The starting design is an antibody Fv that sits against a mostly helical patch of an XRE family transcriptional regulator from Lactobacillaceae. Every structure and binding outcome described here is computed rather than measured.

The target sequence is: MVAITINQSYLDRVGRLIGDIYAAQMKEKEVYEYLGVSKTTWMNVKSGLAGQNTINRVLNGAETYVAGVLNERRKQIN

The starting design, numbered sequentially along each chain, is: VH: QVQLVQSGAEVKKPGASVKVSCKASGYTFTDYSIHWVRQAPGQGLEWMGYIIPLDGDAKYNEKFKGKATMTSDTSASTAYMELSSLRSDDTAVYYCARFKKPTPGDKEYWGQGTTVTVSS VL: DIVMTQSPSTLSASVGDRVTITCKASQSIYRVLAWYQQKPGKAPKLLISDATRLQSGVPSRFSGSGSGTEFTLTISSLQPDDFATYFCQQLRKLPYTFGQGTKLEIK

Structure prediction before any mutation:
């Protein structure tokens, strides 16, 4: 197991992602299931207890997915 | 190159079990889940569930809980699906697949399918 | 479960025709919809992801549109290679259900 150094920038990134999931009216479960990621791996990524490759894949994938949903919601409101 | 190669066709009697394999190559096996999809003769596609090789967790379509068991062997880069207590309506082609993620350039790959025939 | 309903179930068309296949979801799936083509004896082939994203190697005559609950696959000028069965699939919530399929036949 390879852990990364947790810093405020990492915590801010995770916090923004969680906030975006909420703003999209999604559940975290919908996100990590779509990514093919277990709940345990998702929790480890959020707390920095996963390897860098796993963190990069999961956070990049989640951010991409959630941004797409938020863009659709913005269009629907107008 | 990414490939999913499934085990060969099976003919079984009612009440037996069968274990279908799906050998992955050309990518890091633990980076993706493996999904299972069935297709009965002349019918549509039905999503059964997936296995997550990274930690062995599986998610099932409720319809197949108790029927299907999905596992993986990371050292062999192989996913398995076992069907228990086979009935004639379990006759189908069973596919494994690595579904596309939202990452740009990512692709989707399917195994060739495994025909399971259950006849008395 | 999110029910995906395709229409029509069977479509007869001639080479050169513009064809449209519709998929309706029983609840919003945002744009998290895939379109597949399947020929007899072969695995499904992904044509379009995220409702509109054409996959590499898929001819540009294929296009997808829609969001929320209604989605459309269009083939702008039908070719002989396009006679197949088409499926939609939602990927918002487990179970990741498919539509029942649309068989595109030669007239």
């Amino acid at each position: 197991m390879v852990a990364i150094t947790i810093n405020q920038s990492y915590l801010d990134r995770v916090g923004r992602l969680i906030g975006d999931i909420y703003a999209a009216q999604m559940k975290e479960k919908e996100v990590y299931e779509y990514l093919g990621v277990s709940k345990t791996t998702w929790m480890n990524v959020k707390s920095g207890l996963a390897g860098q490759n796993t963190i990069n894949r999961v956070l990049n994938g989640a951010e991409t997915y959630v941004a797409g949903v938020l863009n659709e919601r913005r269009k629907q409101i107008n | 190159q990414v490939q999913l190669v499934q085990s060969g066709a099976e003919v079984k009697k009612p009440g037996a079990s069968v274990k279908v394999s799906c050998k992955a190559s050309g990518y890091t096996f633990t980076d993706y889940s493996i999904h299972w999809v069935r297709q009965a003769p002349g019918q549509g596609l039905e999503w059964m569930g997936y296995i997550i090789p990274l930690d062995g967790d599986a998610k099932y379509n409720e319809k197949f809980k108790g029927k299907a068991t999905m596992t993986s062997d990371t050292s062999a880069s192989t996913a398995y699906m076992e069907l228990s207590s086979l009935r004639s309506d379990d006759t189908a082609v069973y596919y494994c697949a690595r579904f596309k993620k939202p990452t740009p350039g990512d692709k989707e790959y399917w195994g060739q399918g495994t025909t399971v025939t259950v006849s008395s | 479960d999110i029910v995906m309903t395709q229409s029509p179930s069977t479509l007869s068309a001639s080479v050169g025709d513009r064809v449209t296949i519709t998929c309706k979801a029983s609840q919003s799936i945002y744009r998290v919809l895939a379109w597949y083509q399947q020929k007899p004896g072969k695995a499904p082939k992904l044509l379009i992801s995220d409702a509109t994203r054409l996959q590499s190697g898929v001819p540009s005559r294929f296009s997808g549109s829609g969001s929320g609950t209604e989605f459309t696959l269009t083939i702008s000028s039908l070719q002989p290679d396009d006679f197949a069965t088409y499926f939609c699939q939602q990927l918002r919530k487990l179970p990741y259900t498919f539509g029942q399929g649309t068989k595109l036949e030669i007239k």

Heavy-chain CDR-H2 lies along the target loop from Gly36 to Ser38, while heavy-chain Pro102 and light-chain Val32 and Leu91 gather around target Tyr34. Salt bridges join heavy-chain Asp31 to target Arg57, and light-chain Arg92 and Lys93 to target Glu30. Each variant is built on and compared with the reference, the best design so far.

What happens with heavy-chain Asp55→Lys / light-chain Leu91→Asp? The result is a large predicted loss, with no reliable pose. Asp55 hydrogen-bonds to target Ser38 and Thr41, a role lysine would fill poorly, and aspartate puts a charge where leucine touches target Tyr34. Either change could be responsible.

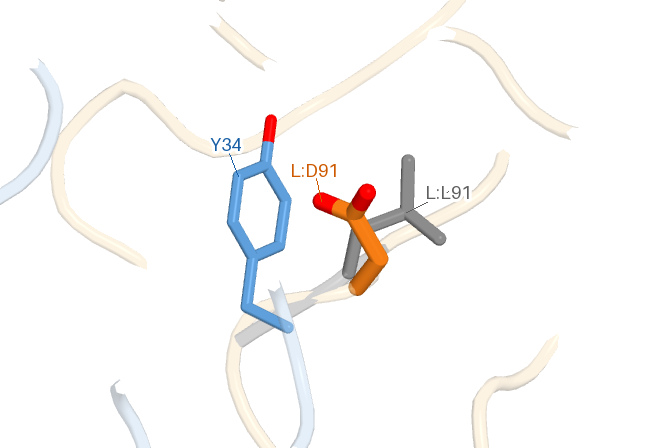
Light-chain Leu91→Asp is overlaid on the earlier pose near target Tyr34, with the old side chain gray, the new one orange and the target blue. Here and below, any dashes link polar atoms that lie close in one sampled model; the description keeps to bonds found in a majority of the models.

How about heavy-chain Thr30→Trp / light-chain Arg92→His? The calculation strongly disfavors the pair and cannot place it confidently. Thr30 only grazes target Arg57, whereas Arg92 pairs with target Glu30. A shorter, mostly neutral histidine probably cannot keep that salt bridge, though the bulky tryptophan may also contribute.

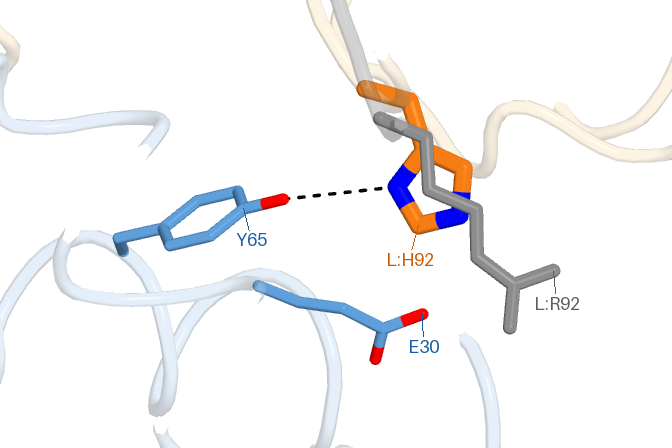
Light-chain Arg92→His is shown with target Glu30 and Tyr65.

Does heavy-chain Gly105→Asn make a difference? Predicted binding is about the same, so the reference stays. Neither residue at this CDR-H3 position makes steady contact with the target, although heavy-chain Pro102 now also touches target Tyr65.

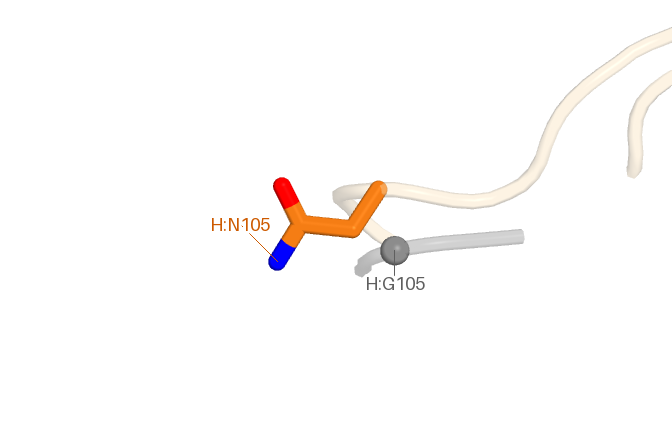
Heavy-chain Gly105→Asn has no target residue close enough to draw.

What does heavy-chain Lys59→Arg do? This variant is expected to be a weaker binder. The CDR-H2 lysine only brushes target Glu33, and arginine keeps its charge, yet the pose becomes uncertain. The contacts do not explain why.

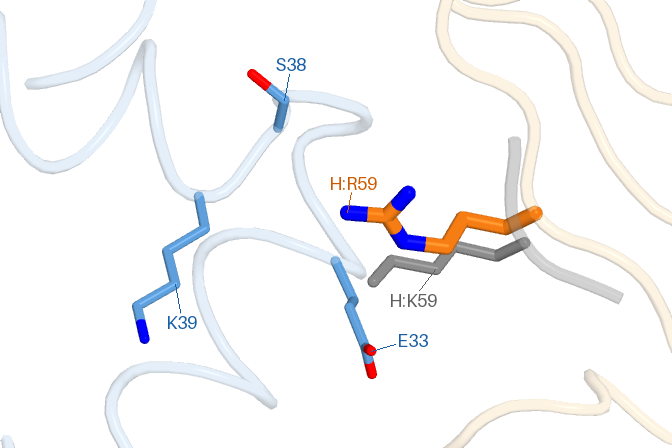
Heavy-chain Lys59→Arg appears with target Glu33, Ser38 and Lys39.

How does heavy-chain Tyr50→Asn / light-chain Leu94→Ile fare? It brings a predicted gain and becomes the reference. Asn50 gives up the tyrosine's hydrogen bond to the backbone of target Glu33, while isoleucine still rests against that glutamate. Elsewhere, light-chain Tyr30 gains a hydrogen bond to target Glu30, and heavy-chain Asp57 and Pro102 meet target Ser38 and Tyr65, respectively. The interface may be settling more snugly, though this variant cannot tell us which mutation helps.

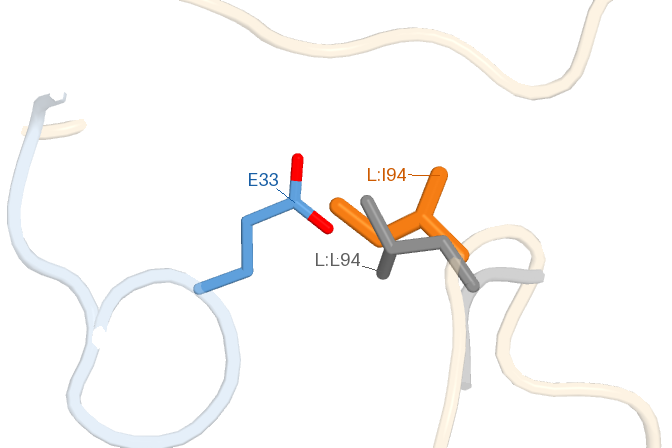
Light-chain Leu94→Ile is shown beside target Glu33.

And heavy-chain Thr103→Glu / light-chain Arg31→His? The calculation favors it, and both mutations join the reference. Thr103 hardly reaches the target, but the longer glutamate hydrogen-bonds to the backbone of target Gly61. His31 loses arginine's hydrogen bond to the backbone of target Gly68, but lies against Val69 as well as Gly68 and Glu72. Extra reach in CDR-H3, a compact ring against the helix, or both could account for the result.

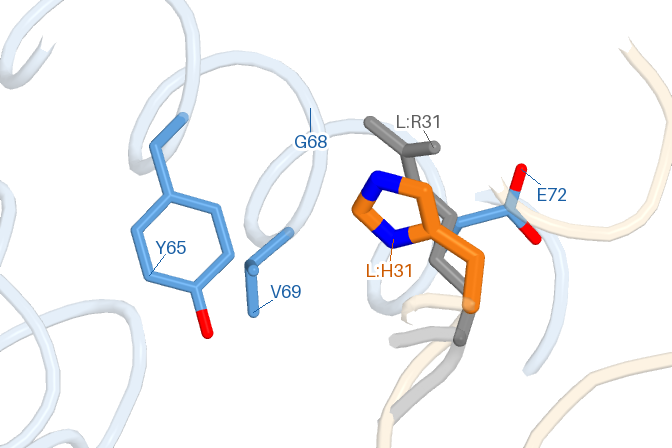
Light-chain Arg31→His appears with target Tyr65, Gly68, Val69 and Glu72.

What follows from light-chain Arg92→Gly? A much weaker binder is expected, and no dependable pose emerges. Glycine can provide neither the packing nor the salt bridge that arginine makes with target Glu30, and it may loosen CDR-L3. With just one mutation, the effect belongs to this position.

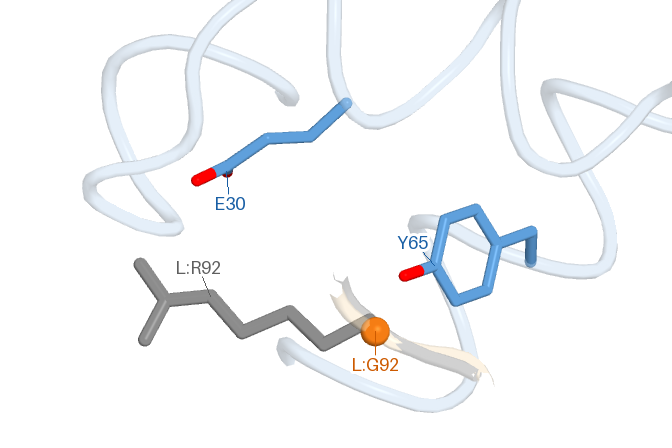
Light-chain Arg92→Gly is drawn with target Glu30 and Tyr65.

Where does heavy-chain Asp31→Gln / light-chain Leu91→Trp lead? It leads to a large predicted loss. Neutral glutamine still touches target Arg57 but forfeits the salt bridge. Tryptophan stays on target Tyr34, while light-chain Val32 loses that ring and light-chain Lys93 stops packing against target Glu30. Lost charge and crowding are both plausible causes.

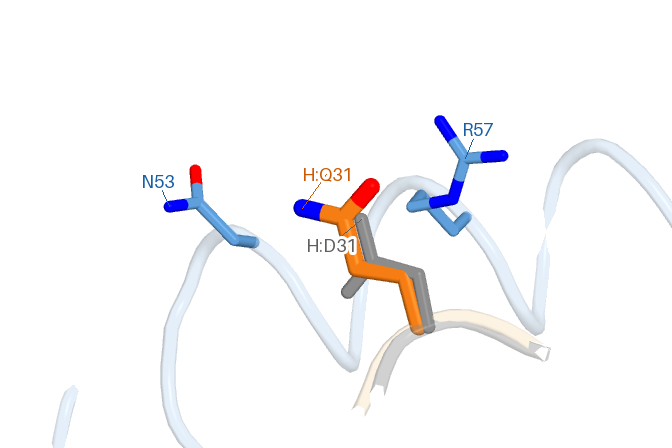
Heavy-chain Asp31→Gln is shown with target Asn53 and Arg57.

What about heavy-chain Pro102→Tyr / light-chain Ile94→Ala? The pair is heavily disfavored by the calculation. Proline nestles among target Tyr34, Leu35, Gly61, Thr64 and Tyr65, whereas tyrosine misses Leu35 and Gly61. Alanine falls short of target Glu33, and light-chain Arg92 and Lys93 no longer pack against target Glu30, suggesting a poorer fit for both chains.

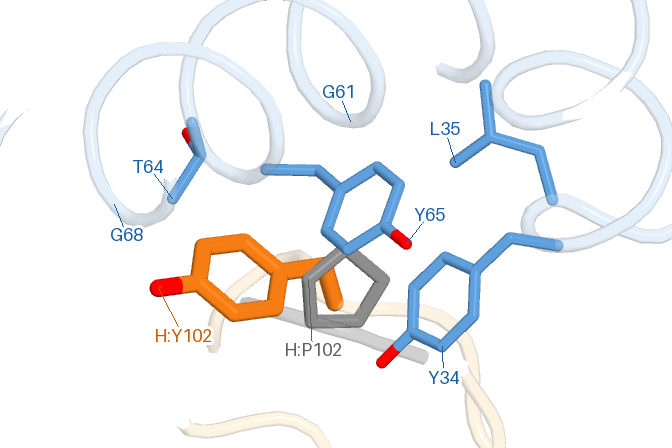
Heavy-chain Pro102→Tyr appears among target Tyr34, Leu35, Gly61, Thr64, Tyr65 and Gly68.

How does light-chain Val32→Gly / Leu91→Tyr compare? It is expected to bind far more weakly, and its pose is unresolved. Both original residues touch target Tyr34, and valine also meets target Tyr65. Removing one side chain while enlarging the other probably distorts the surface that receives these rings.

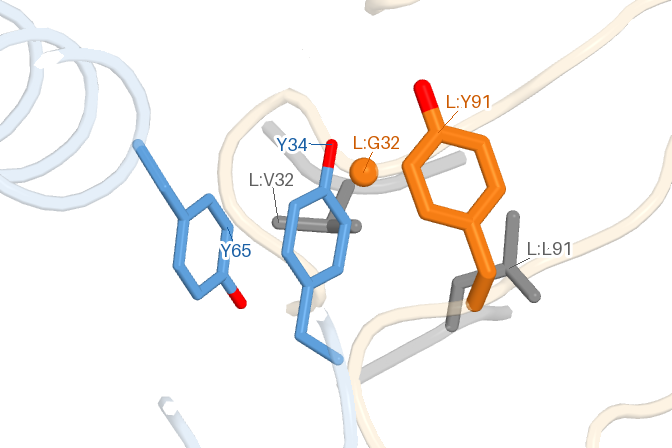
Light-chain Val32→Gly / Leu91→Tyr is shown with target Tyr34 and Tyr65.

What comes of light-chain Tyr30→Leu / Leu91→Gly? The predicted loss is large, with no trustworthy placement. Tyr30 lies against target Met26 and Val69 and hydrogen-bonds to target Glu30. A leucine side chain cannot make that bond, and glycine offers no side chain to target Tyr34, so either could matter.

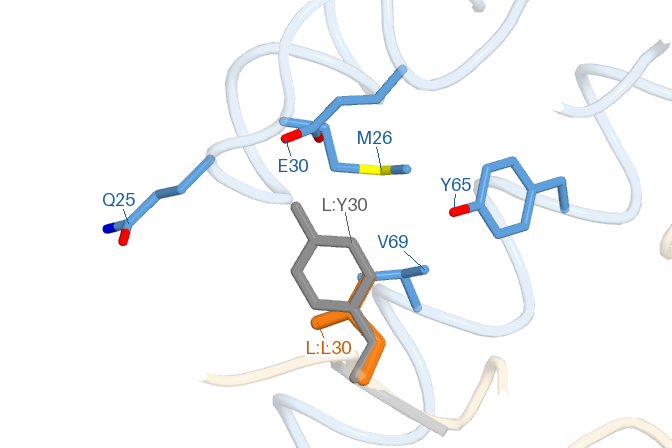
Light-chain Tyr30→Leu is overlaid on the earlier pose with target Gln25, Met26, Glu30, Tyr65 and Val69.

What is the effect of heavy-chain Pro102→Val? The calculation strongly disfavors it. Valine's backbone gains a hydrogen bond to target Tyr34, and heavy-chain Lys101 gains one to the backbone of target Leu35. However, valine lacks proline's packing on Leu35 and Gly61, heavy-chain Glu103 loses its hydrogen bond, and light-chain Leu91 and Arg92 lose packing too. Proline's rigid ring may hold CDR-H3 in a shape its neighbors depend on.

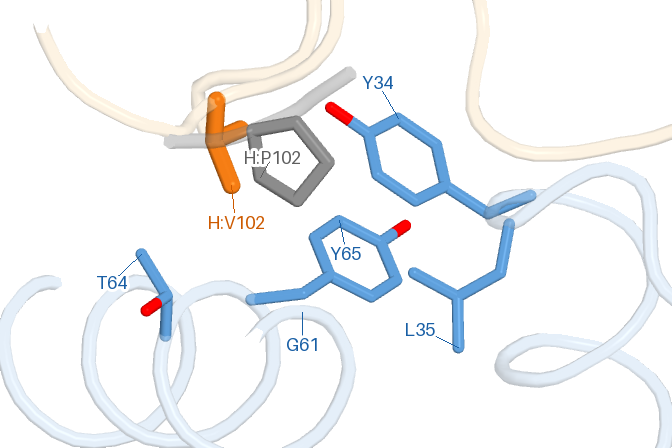
Heavy-chain Pro102→Val is drawn with target Tyr34, Leu35, Gly61, Thr64 and Tyr65.

How does heavy-chain Glu103→Asp / light-chain Val32→Phe turn out? It is expected to be a much weaker binder. Aspartate keeps the charge but seems too short to reach target Gly61. Phenylalanine trades target Tyr34 for Val69, while target Glu30 loses its hydrogen bond from light-chain Tyr30 and its packing with light-chain Arg92. Reach and bulk cannot be separated here.

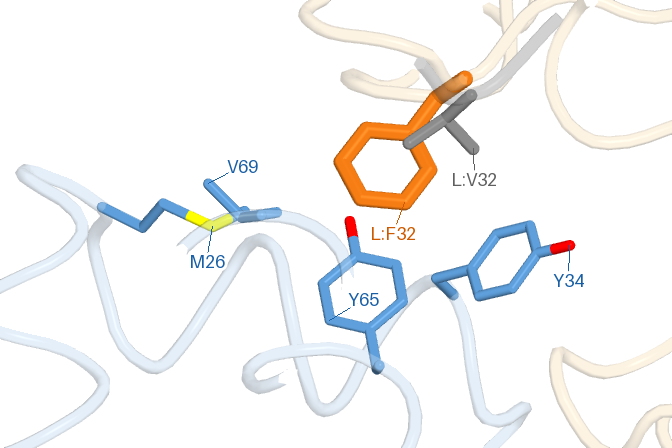
Light-chain Val32→Phe appears with target Met26, Tyr34, Tyr65 and Val69.

And heavy-chain Pro102→Tyr / light-chain His31→Lys? This gives a large predicted loss. Lysine forms a salt bridge with target Glu72 but leaves Gly68 and Val69. Tyrosine again misses target Leu35 and Gly61, and heavy-chain Glu103 loses its hydrogen bond. The resemblance to Pro102→Val makes the missing proline a likely contributor.

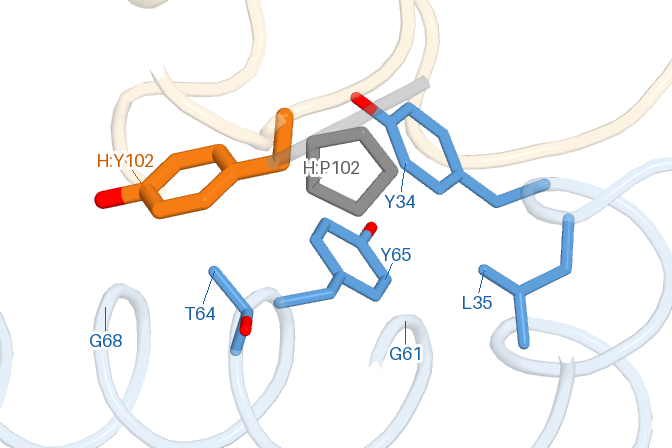
Heavy-chain Pro102→Tyr is shown with target Tyr34, Leu35, Gly61, Thr64, Tyr65 and Gly68.

What does light-chain Val32→Ala do? The prediction is essentially unchanged, and the reference keeps valine. Alanine holds on to target Tyr65 but not Tyr34. Light-chain neighbors may compensate, since Asp50 now hydrogen-bonds to Tyr34 and His31 touches Tyr65.

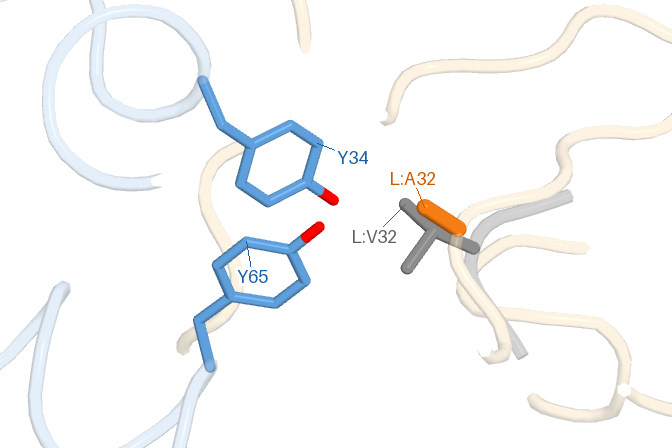
Light-chain Val32→Ala is drawn beside target Tyr34 and Tyr65.

What happens with heavy-chain Asn50→Tyr? The variant is expected to be a stronger binder and becomes the reference. Restoring the original tyrosine recovers the hydrogen bond to the backbone of target Glu33 and adds packing against target Gly36. This suggests that the earlier predicted gain came from light-chain Leu94→Ile, despite the asparagine that accompanied it.

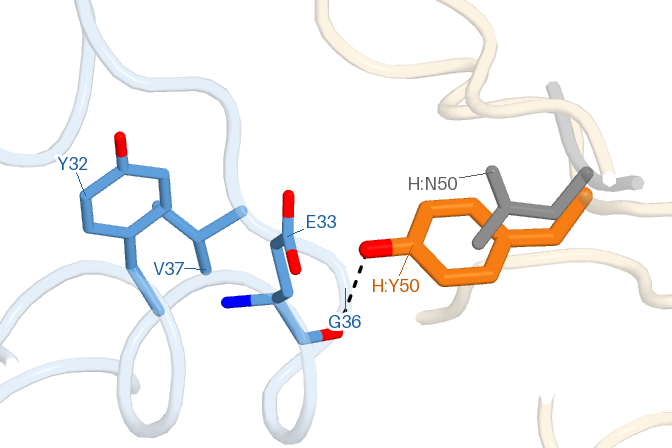
Heavy-chain Asn50→Tyr appears with target Tyr32, Glu33, Gly36 and Val37.

How about light-chain Asp50→Tyr / Ile94→Ala? The calculation disfavors it. The new CDR-L2 tyrosine hydrogen-bonds to target Tyr34 and rests against it and Tyr65. Alanine, though, scarcely reaches target Glu33, and light-chain Lys93 loses its packing on target Glu30. Heavy-chain Lys59 pairs with Glu33 but also approaches the like-charged target Lys29. The added contacts apparently do not cover these costs.

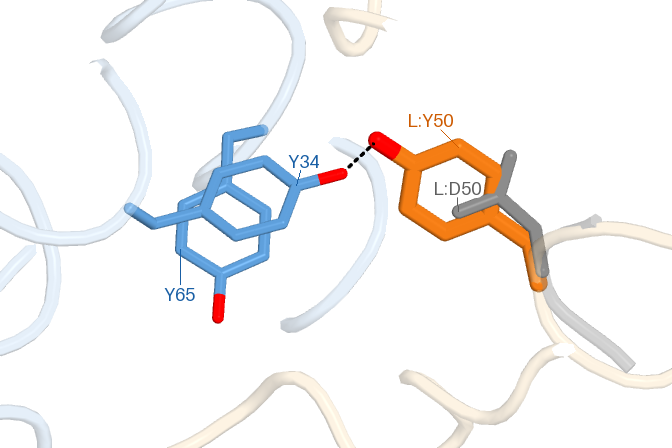
Light-chain Asp50→Tyr is shown with target Tyr34 and Tyr65.

Does light-chain His31→Gln make a difference? Predicted binding stays about level, so histidine remains. Glutamine keeps only the contact with target Glu72, and light-chain Val32 slips off target Tyr34. The lost contacts appear to be dispensable here.

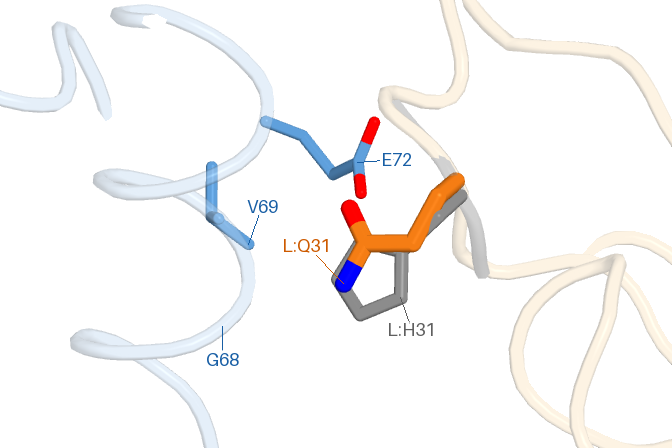
Light-chain His31→Gln is drawn with target Gly68, Val69 and Glu72.

The best design overall carries heavy-chain Thr103→Glu and light-chain Arg31→His / Leu94→Ile, with heavy-chain Tyr50 back in place. It is expected to be a far stronger binder than the starting design, and its interface is predicted with confidence.

Its sequence is: VH: QVQLVQSGAEVKKPGASVKVSCKASGYTFTDYSIHWVRQAPGQGLEWMGYIIPLDGDAKYNEKFKGKATMTSDTSASTAYMELSSLRSDDTAVYYCARFKKPEPGDKEYWGQGTTVTVSS VL: DIVMTQSPSTLSASVGDRVTITCKASQSIYHVLAWYQQKPGKAPKLLISDATRLQSGVPSRFSGSGSGTEFTLTISSLQPDDFATYFCQQLRKIPYTFGQGTKLEIK

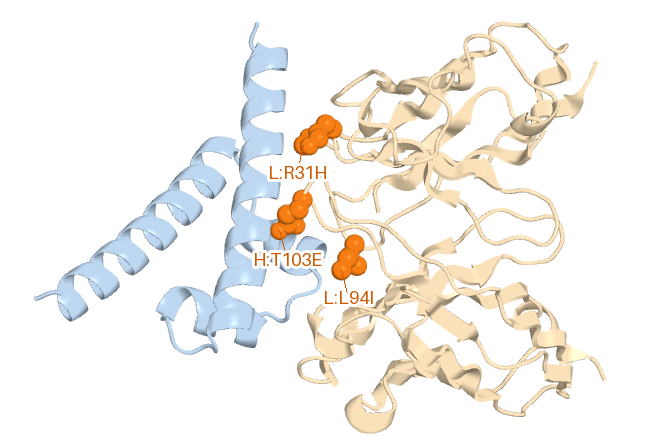
The final complex shows the target in pale blue and the binder in pale orange, with side chains that differ from the start as orange spheres.

So what does this target want from a binder? The predictions favor a close fit around target Tyr34 and Tyr65, flanked by polar anchors. Single mutations give the clearest support to a compact, rigid proline at heavy-chain 102, an arginine at light-chain 92 facing target Glu30, and a tyrosine at heavy-chain 50 reaching the backbone of target Glu33.

Paired mutations point more tentatively to isoleucine at light-chain 94, leucine at light-chain 91 and tyrosine at light-chain 30. On the heavy chain, they suggest glutamate at 103 to reach target Gly61, aspartate at 31 for target Arg57, and aspartate at 55 for target Ser38 and Thr41. There is some latitude at light-chain 31, which accepts histidine or glutamine, and at light-chain 32, which accepts valine or alanine.

The predictions argue against removing the salt bridges, putting arginine at heavy-chain 59 and, less certainly, placing large aromatic rings at light-chain 32 or 91. Above all, they discourage buying new contacts at the expense of the existing fit around heavy-chain Pro102 and target Glu30.